A small helical binder for a DUF7079 domain

A tryptophan sat on one of the target's helices, offering its broad ring to a binder that curled around it. The target was a DUF7079 domain-containing protein from Alcaligenaceae, and the binder was a 64-residue miniprotein. All the structures and binding effects here came from prediction, and none from measurement.

The target sequence was: MTGRPTDRELVIILSEIFLDTETDYAYLVRATRDVDLPYLETALLEWVAPVLWSAYFATAPEWAGYDPDWLWQEAQAKIMQAEDAGACMKRWLVLRRKMLAWLLKETWSEFLAAREAMPPSASAV

The starting binder was: SRRRKILRILERNPEFLELLAEAYRELGREDPELAYRALYEFGRALGMSEESADYYVERARRLA

Backbone model:
Amino acid sequence: MTGRPTDRELVIILSEIFLDTETDYAYLVRATRDVDLPYLETALLEWVAPVLWSAYFATAPEWAGYDPDWLWQEAQAKIMQAEDAGACMKRWLVLRRKMLAWLLKETWSEFLAAREAMPPSASAV
Amino acid sequence: SRRRKILRILERNPEFLELLAEAYRELGREDPELAYRALYEFGRALGMSEESADYYVERARRLA
């Protein structure tokens, strides 16, 4: 077990939520078990959702996944936007995060339930 | 598809409109044009048509 995924790997893992297929929560929980929940929530709502929600005009892949290099470049752009944001943009980013959290609340709730149900035997990998 | 289901959920949930109104109020205190554009572009990113995005932001503005 190599430990916590990199930010690039985390973005790719979380992007599976935005495929046009049933979300594999067991995979998501296993792949992110070493990432604390506040960090996961930030990655989802501030790095991934803003990219893939804005790309929603394009047809979502059913099983092939998003292009990882494109996705990572776009997520990095969101991270840099937040770092460089002035006061007005920062306020918009807080509001955007709240709106995305509302839109994803059922998904996030199901993820949390699956994570709490994950047996402690994950340490026996 | 998931996109169409999400748009129907948005249209049928008054609490989301209240969240949009709160967002418009908070962002619009300093720059109402930026508030309108930001929320409009957010709606367009969710898959709304130009008309739908304009409609929901205008409703949020009236409630703000």

That tryptophan was the target's Trp102, and the binder's Ile9, Asn13, Glu15, Phe16 and Leu19 gathered against it. Nearby, the binder's third helix lay across the target's Trp92, Met99 and Leu103, while its first helix reached the target's loops. Each mutant was made from the best design so far, the parent, and compared with it.

We began with glutamine in place of Leu20, phenylalanine in place of Glu30, serine in place of Ala45 and phenylalanine in place of Leu46. Predicted binding was improved, and this mutant became the parent. Position 30 traded a salt bridge with the target's Arg91 for a ring resting against Ala87, Cys88 and Arg91. Ser45 settled onto the target's Ser54, which alanine had only grazed, and Phe46 presented a larger surface to the target's Trp53 and Leu103. Gln20, like the leucine, hardly reached the target's Met99. Fuller packing was a plausible explanation, though no single mutation could take the credit.

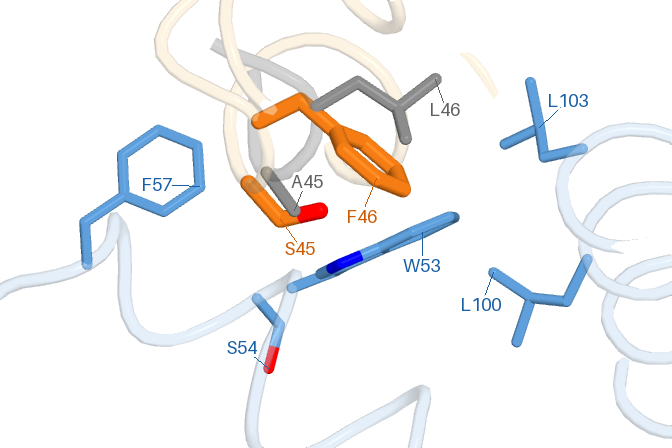
Phenylalanine in place of Leu46 and serine in place of Ala45 near the target's Trp53, Ser54 and Leu103, with old side chains gray, new ones orange and target residues blue. Throughout, dashed lines are the polar contacts of just the one model drawn; the description keeps to bonds found in a majority of the models.

Next came arginine in place of Lys5 and alanine in place of Ile6, both in the first helix. The mutant came out behind in the prediction. Arginine kept the positive charge but not lysine's salt bridge to the target's Glu106. Alanine touched the target's Phe57 instead of Trp53, and the binder's Arg2 lost its hydrogen bond to the target's Ile17 backbone. The helix seemed less well anchored, and the parent stayed.

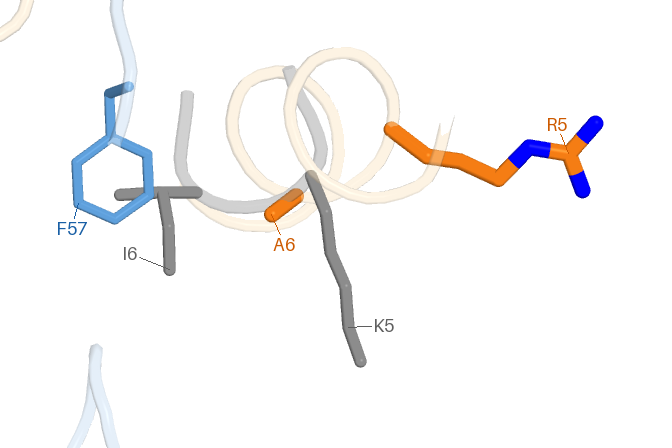
Alanine in place of Ile6 and arginine in place of Lys5 with the target's Phe57, the old binder overlaid on the new pose.

Isoleucine in place of Leu10, together with isoleucine in place of Leu34, was predicted to strengthen binding. These mutations only moved a branch in each side chain. Ile10 still lay against the target's Leu103, while Ile34 made firm contact with the target's Cys88, which leucine had been just brushing. The binder's Arg3 gained a hydrogen bond to the backbone of the target's Leu52, and Ser45 gained a backbone-to-backbone bond with the target's Ala55. A better overall fit may have outweighed the new closeness of two positive charges, the binder's Arg29 and the target's Arg91. Both mutations were carried forward in the new parent.

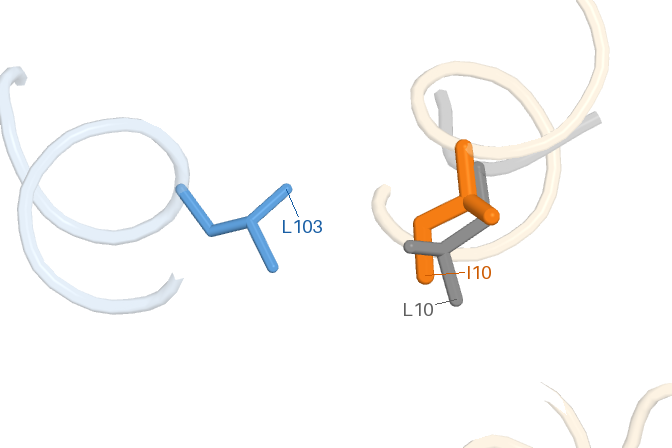
Isoleucine in place of Leu10 beside the target's Leu103.

With methionine in place of Phe16 and tyrosine in place of Phe42, predicted binding was greatly reduced. Met16 kept the ring's partners on the target, Met99, Trp102 and Leu103. Phe42 had nestled among the target's Trp92, Arg96, Met99, Leu100 and Leu103, but tyrosine held only Trp92 and Met99. A hydroxyl is costly to bury without a partner, which may have mattered in this largely greasy pocket.

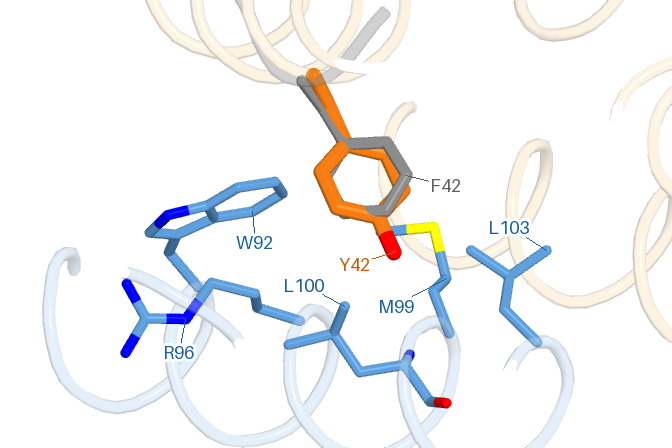
Tyrosine in place of Phe42 among the target's Trp92, Arg96, Met99, Leu100 and Leu103.

Tyrosine in place of Phe42 was then paired with glutamate in place of Asn13. This mutant came out far behind the parent in the prediction. Glu13 still touched the target's Trp102. Tyr42 retained more of its pocket this time but again lost the target's Leu103, and the binder's bonds to Leu52 and Ala55 disappeared. The shared tyrosine was the natural suspect, although it was never tested alone.

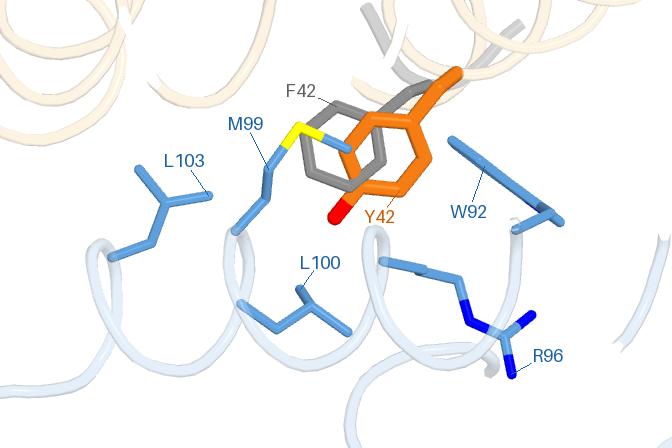
Tyrosine in place of Phe42, with the target's Trp92, Met99 and Leu103 among its surroundings.

The following mutant had serine in place of Leu19, alanine in place of Glu22, methionine in place of Ile34 and tryptophan in place of Glu41. It was predicted to weaken binding sharply. No reliable bound structure emerged, so only the old contacts could guide us. Leu19 had covered the target's Lys98, Met99 and Trp102, and Glu22 had paired with Lys98. Shortening both probably stripped that patch, though the mutations near the target's Cys88 and Tyr56 could also have contributed.

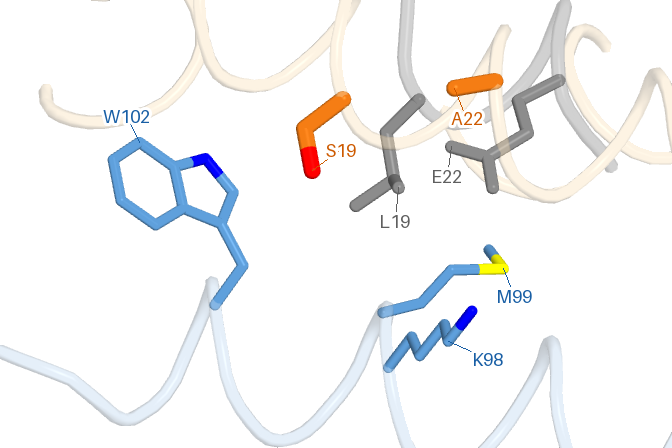
Serine in place of Leu19 and alanine in place of Glu22 near the target's Lys98, Met99 and Trp102.

Glutamate in place of Arg4, with isoleucine in place of Phe30, reduced predicted binding. Position 4 had no lasting contact with the target either way. Ile30 reached only the target's Cys88, giving up Ala87 and Arg91. A flat ring can lie along an arginine side chain, and the smaller isoleucine apparently could not span the patch, although the charge reversal might have mattered too.

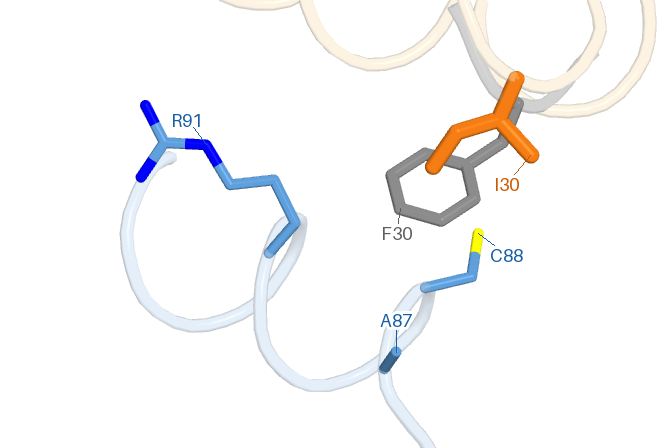
Isoleucine in place of Phe30 beside the target's Ala87, Cys88 and Arg91.

Then came phenylalanine in place of Arg3, methionine in place of Ile6, valine in place of Asn13 and tryptophan in place of Phe42. The prediction put this mutant well behind, by a wide margin. The binder shifted on the target. Positions 3 and 6 lost their hold on the target's Leu52, Trp53 and Leu103, and Val13 scarcely met Trp102. Trp42 kept all of phenylalanine's partners, so preserving that pocket's contacts was not enough. Its bulk might have displaced the binder, but so might the other mutations.

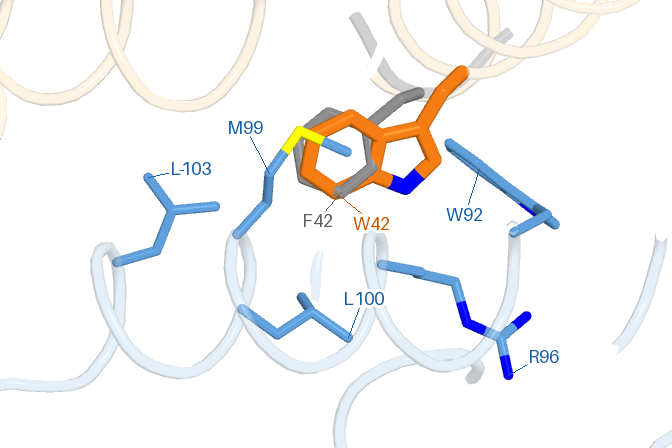
Tryptophan in place of Phe42 among the target's Trp92, Arg96, Met99, Leu100 and Leu103.

Another mutant combined leucine in place of Arg2, tyrosine in place of Lys5, valine in place of Ile6 and leucine in place of Phe30. Predicted binding fell steeply. Leu2 rested on the target's Tyr56, but could not replace arginine's hydrogen bonds to the Ile17 backbone and Thr23. Tyr5 touched the target's Glu106 without a salt bridge. Val6 kept its neighbors and added the target's Phe57, while Leu30 let go of Ala87. Nonpolar contact seemed a poor exchange for the first helix's polar anchors.

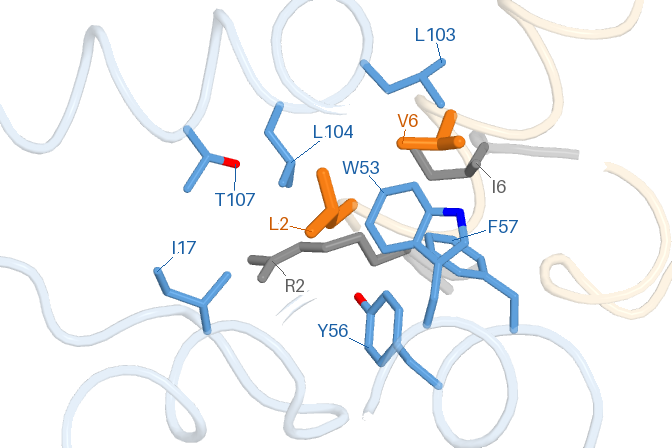
Leucine in place of Arg2 and valine in place of Ile6 near the target's Ile17, Trp53, Tyr56 and Phe57.

Histidine in place of Arg2, leucine in place of Ile10, arginine in place of Glu15 and threonine in place of Phe16 together brought a large reduction in predicted binding. The binder's placement became uncertain. Histidine lacks the reach that arginine had used to bond with the target's Ile17 and Thr23, and threonine offers little of the surface Phe16 had spread over Met99, Trp102 and Leu103. Either could have been responsible.

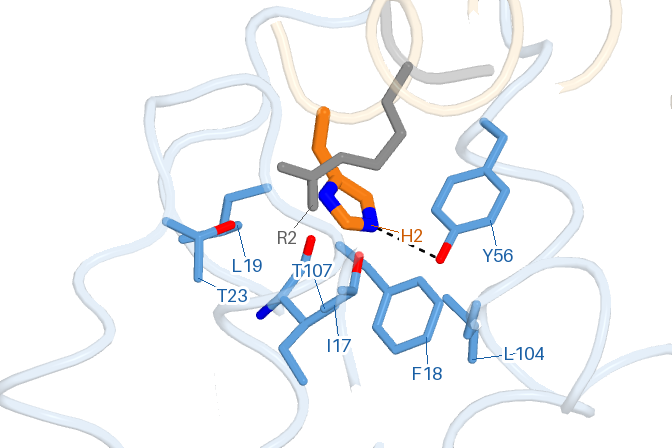
Histidine in place of Arg2 near the target's Ile17, Thr23 and Tyr56.

We then had alanine in place of Arg3 and threonine in place of Ser45. These were predicted to weaken binding severely, and no trustworthy pose was found. Both original residues had gripped one stretch of the target, Arg3 at Leu52 and Ser45 at Ser54 and Ala55. Alanine cannot make arginine's side-chain hydrogen bond, and threonine's extra methyl may have crowded the close approach of the two backbones.

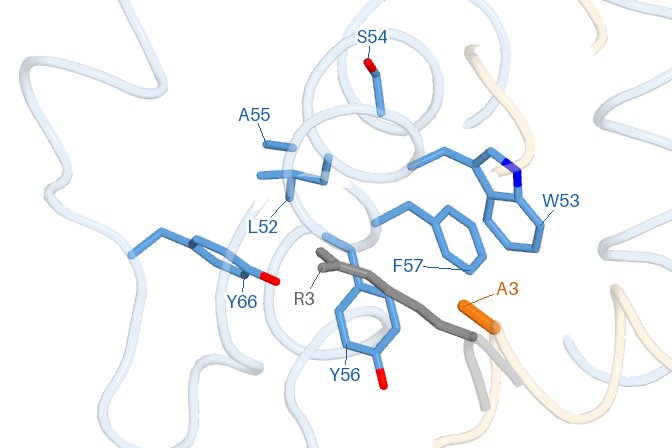
Alanine in place of Arg3 near the target's Leu52, Ser54, Ala55 and Tyr56.

A mutant with phenylalanine in place of Arg2, leucine in place of Arg3, phenylalanine in place of Glu26 and valine in place of Gly47 finished far behind in the prediction. Its bound position could not be established. It lacked both arginines that had bonded to the target's backbone, along with the glutamate that had paired with the target's Arg91, and it added bulk near the target's Ala55. Losing so much polar attachment was a likely cause.

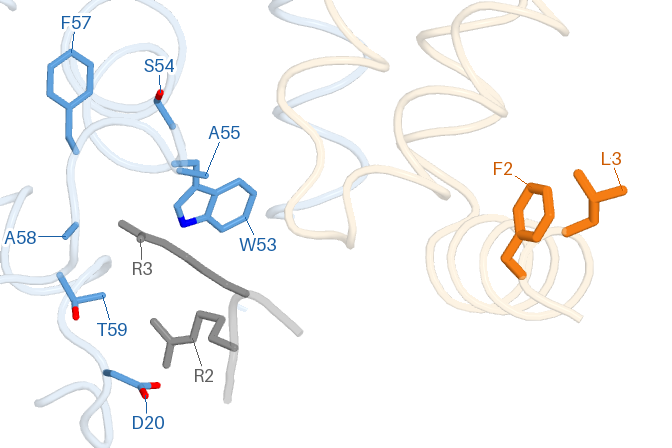
Phenylalanine in place of Arg2 and leucine in place of Arg3 near the target's Asp20, Trp53 and Phe57, with the mutant overlaid on the parent's pose.

For threonine in place of Arg3 and glutamine in place of Leu19, predicted binding was reduced. Thr3 leaned on the target's Phe57 instead of bonding to Leu52, and the binder's Ser45 lost its bond to Ala55. Gln19 kept the target's Trp102 but released Lys98 and Met99, suggesting that a polar side chain covered this patch less well than leucine.

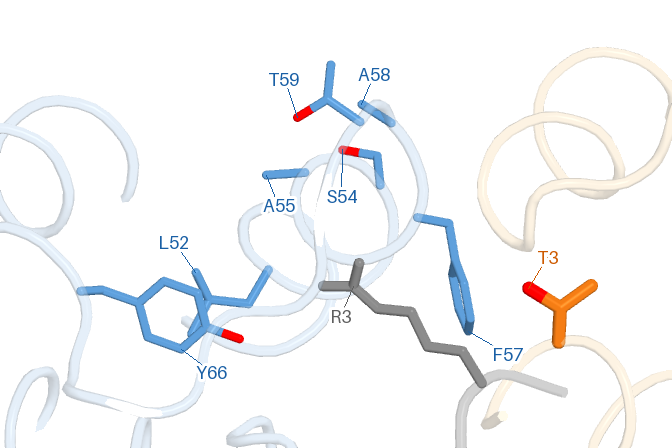
Threonine in place of Arg3 near the target's Leu52, Ala55 and Phe57.

Isoleucine in place of Phe16, alongside histidine in place of Ser45, was predicted to weaken binding greatly. There was no dependable structure to inspect. Isoleucine stayed hydrophobic but removed the ring beside the target's Trp102, and histidine put a ring where little serine had fitted against the target's Ser54 and Ala55. Crowding there would also fit the earlier threonine mutant.

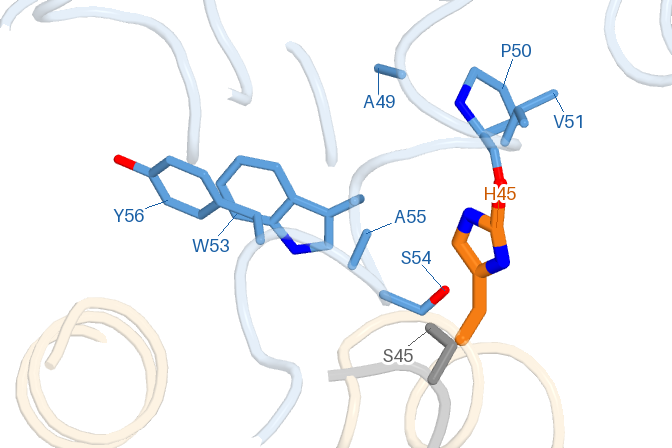
Histidine in place of Ser45 near the target's Trp53, Ser54, Ala55 and Tyr56.

With tyrosine in place of Phe16, phenylalanine in place of Glu26, histidine in place of Leu39 and isoleucine in place of Phe42, the mutant came out far behind in the prediction. It yielded no convincing complex. The binder's Phe16, Leu39 and Phe42 had all met on the target's Met99, with the latter two also on Trp92. Adding polar groups and removing a ring probably disrupted this cluster, and the salt bridge to the target's Arg91 was gone as well.

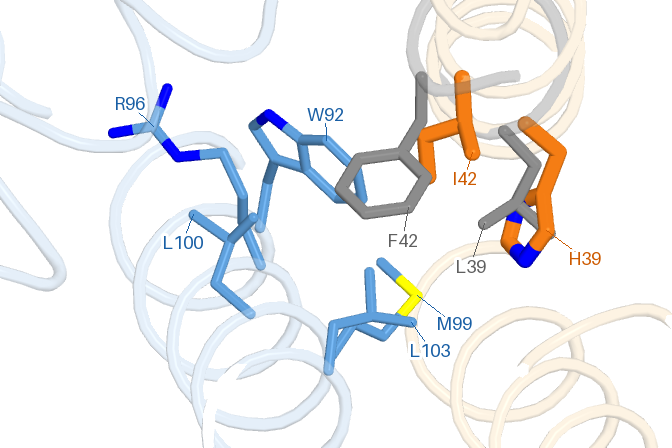
Isoleucine in place of Phe42 and histidine in place of Leu39 near the target's Trp92 and Met99, with the mutant overlaid on the parent's pose.

Glutamate in place of Gln20, aspartate in place of Glu22, valine in place of Ala23 and histidine in place of Arg44 left predicted binding much reduced. Glu20 drew away from the target's Met99, the shorter Asp22 missed the salt bridge to Lys98, and His44 lost a faint contact with the target's loop. Val23 actually touched more of the target, adding Trp92 and Met99 to Leu95. Yet the binder's Leu39 left Trp92 and the bonds to Leu52 and Ala55 vanished, so the extra bulk may have wedged the surfaces apart.

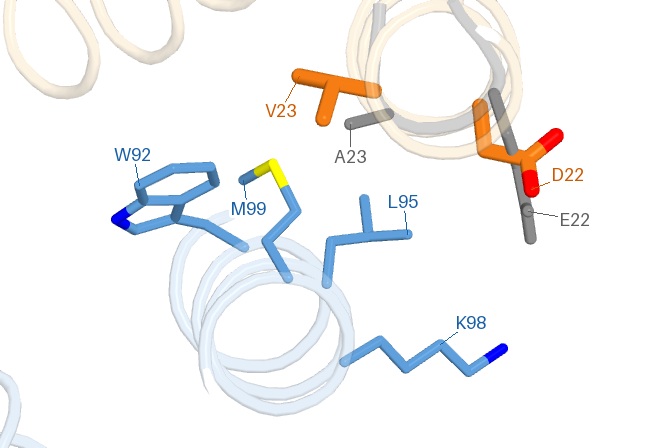
Valine in place of Ala23 and aspartate in place of Glu22 near the target's Trp92, Leu95, Lys98 and Met99.

The best design overall was therefore the third mutant, which carried Ile10, Gln20, Phe30, Ile34, Ser45 and Phe46. Its modelled interface was confident, and its predicted binding was greatly improved over the start.

Its sequence was: SRRRKILRIIERNPEFLELQAEAYRELGRFDPEIAYRALYEFGRSFGMSEESADYYVERARRLA

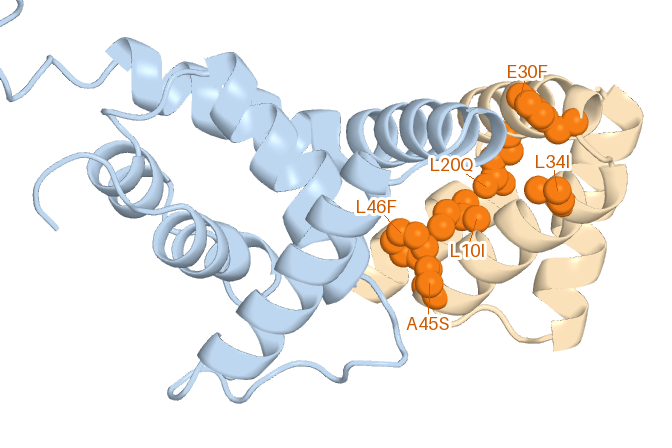
The final complex, with the target pale blue, the binder pale orange and side chains that differ from the start shown as orange spheres.

So what did this target want? Mutations always came in groups, so each preference was an inference. The predictions favored a hydrophobic center, with the binder's Phe16, Leu19, Leu39 and Phe42 covering the target's helix from Trp92 to Leu103, and Ile6, Ile10 and Phe46 extending the cover around Leu103 and Trp53. At the far edge, they favored a ring at binder position 30 and isoleucine at 34, against the target's Cys88.

Around that center, they favored long, charged side chains: the binder's Arg2 and Arg3 for the target's backbone, Lys5 for Glu106, Glu22 for Lys98 and Glu26 for Arg91. Small residues suited binder positions 23 and 45. The predictions argued against polar groups in the hydrophobic center, replacing Phe16 or Phe42 even with another ring, crowding the target's loop at Ser54, and trading the polar anchors for shorter or greasier side chains.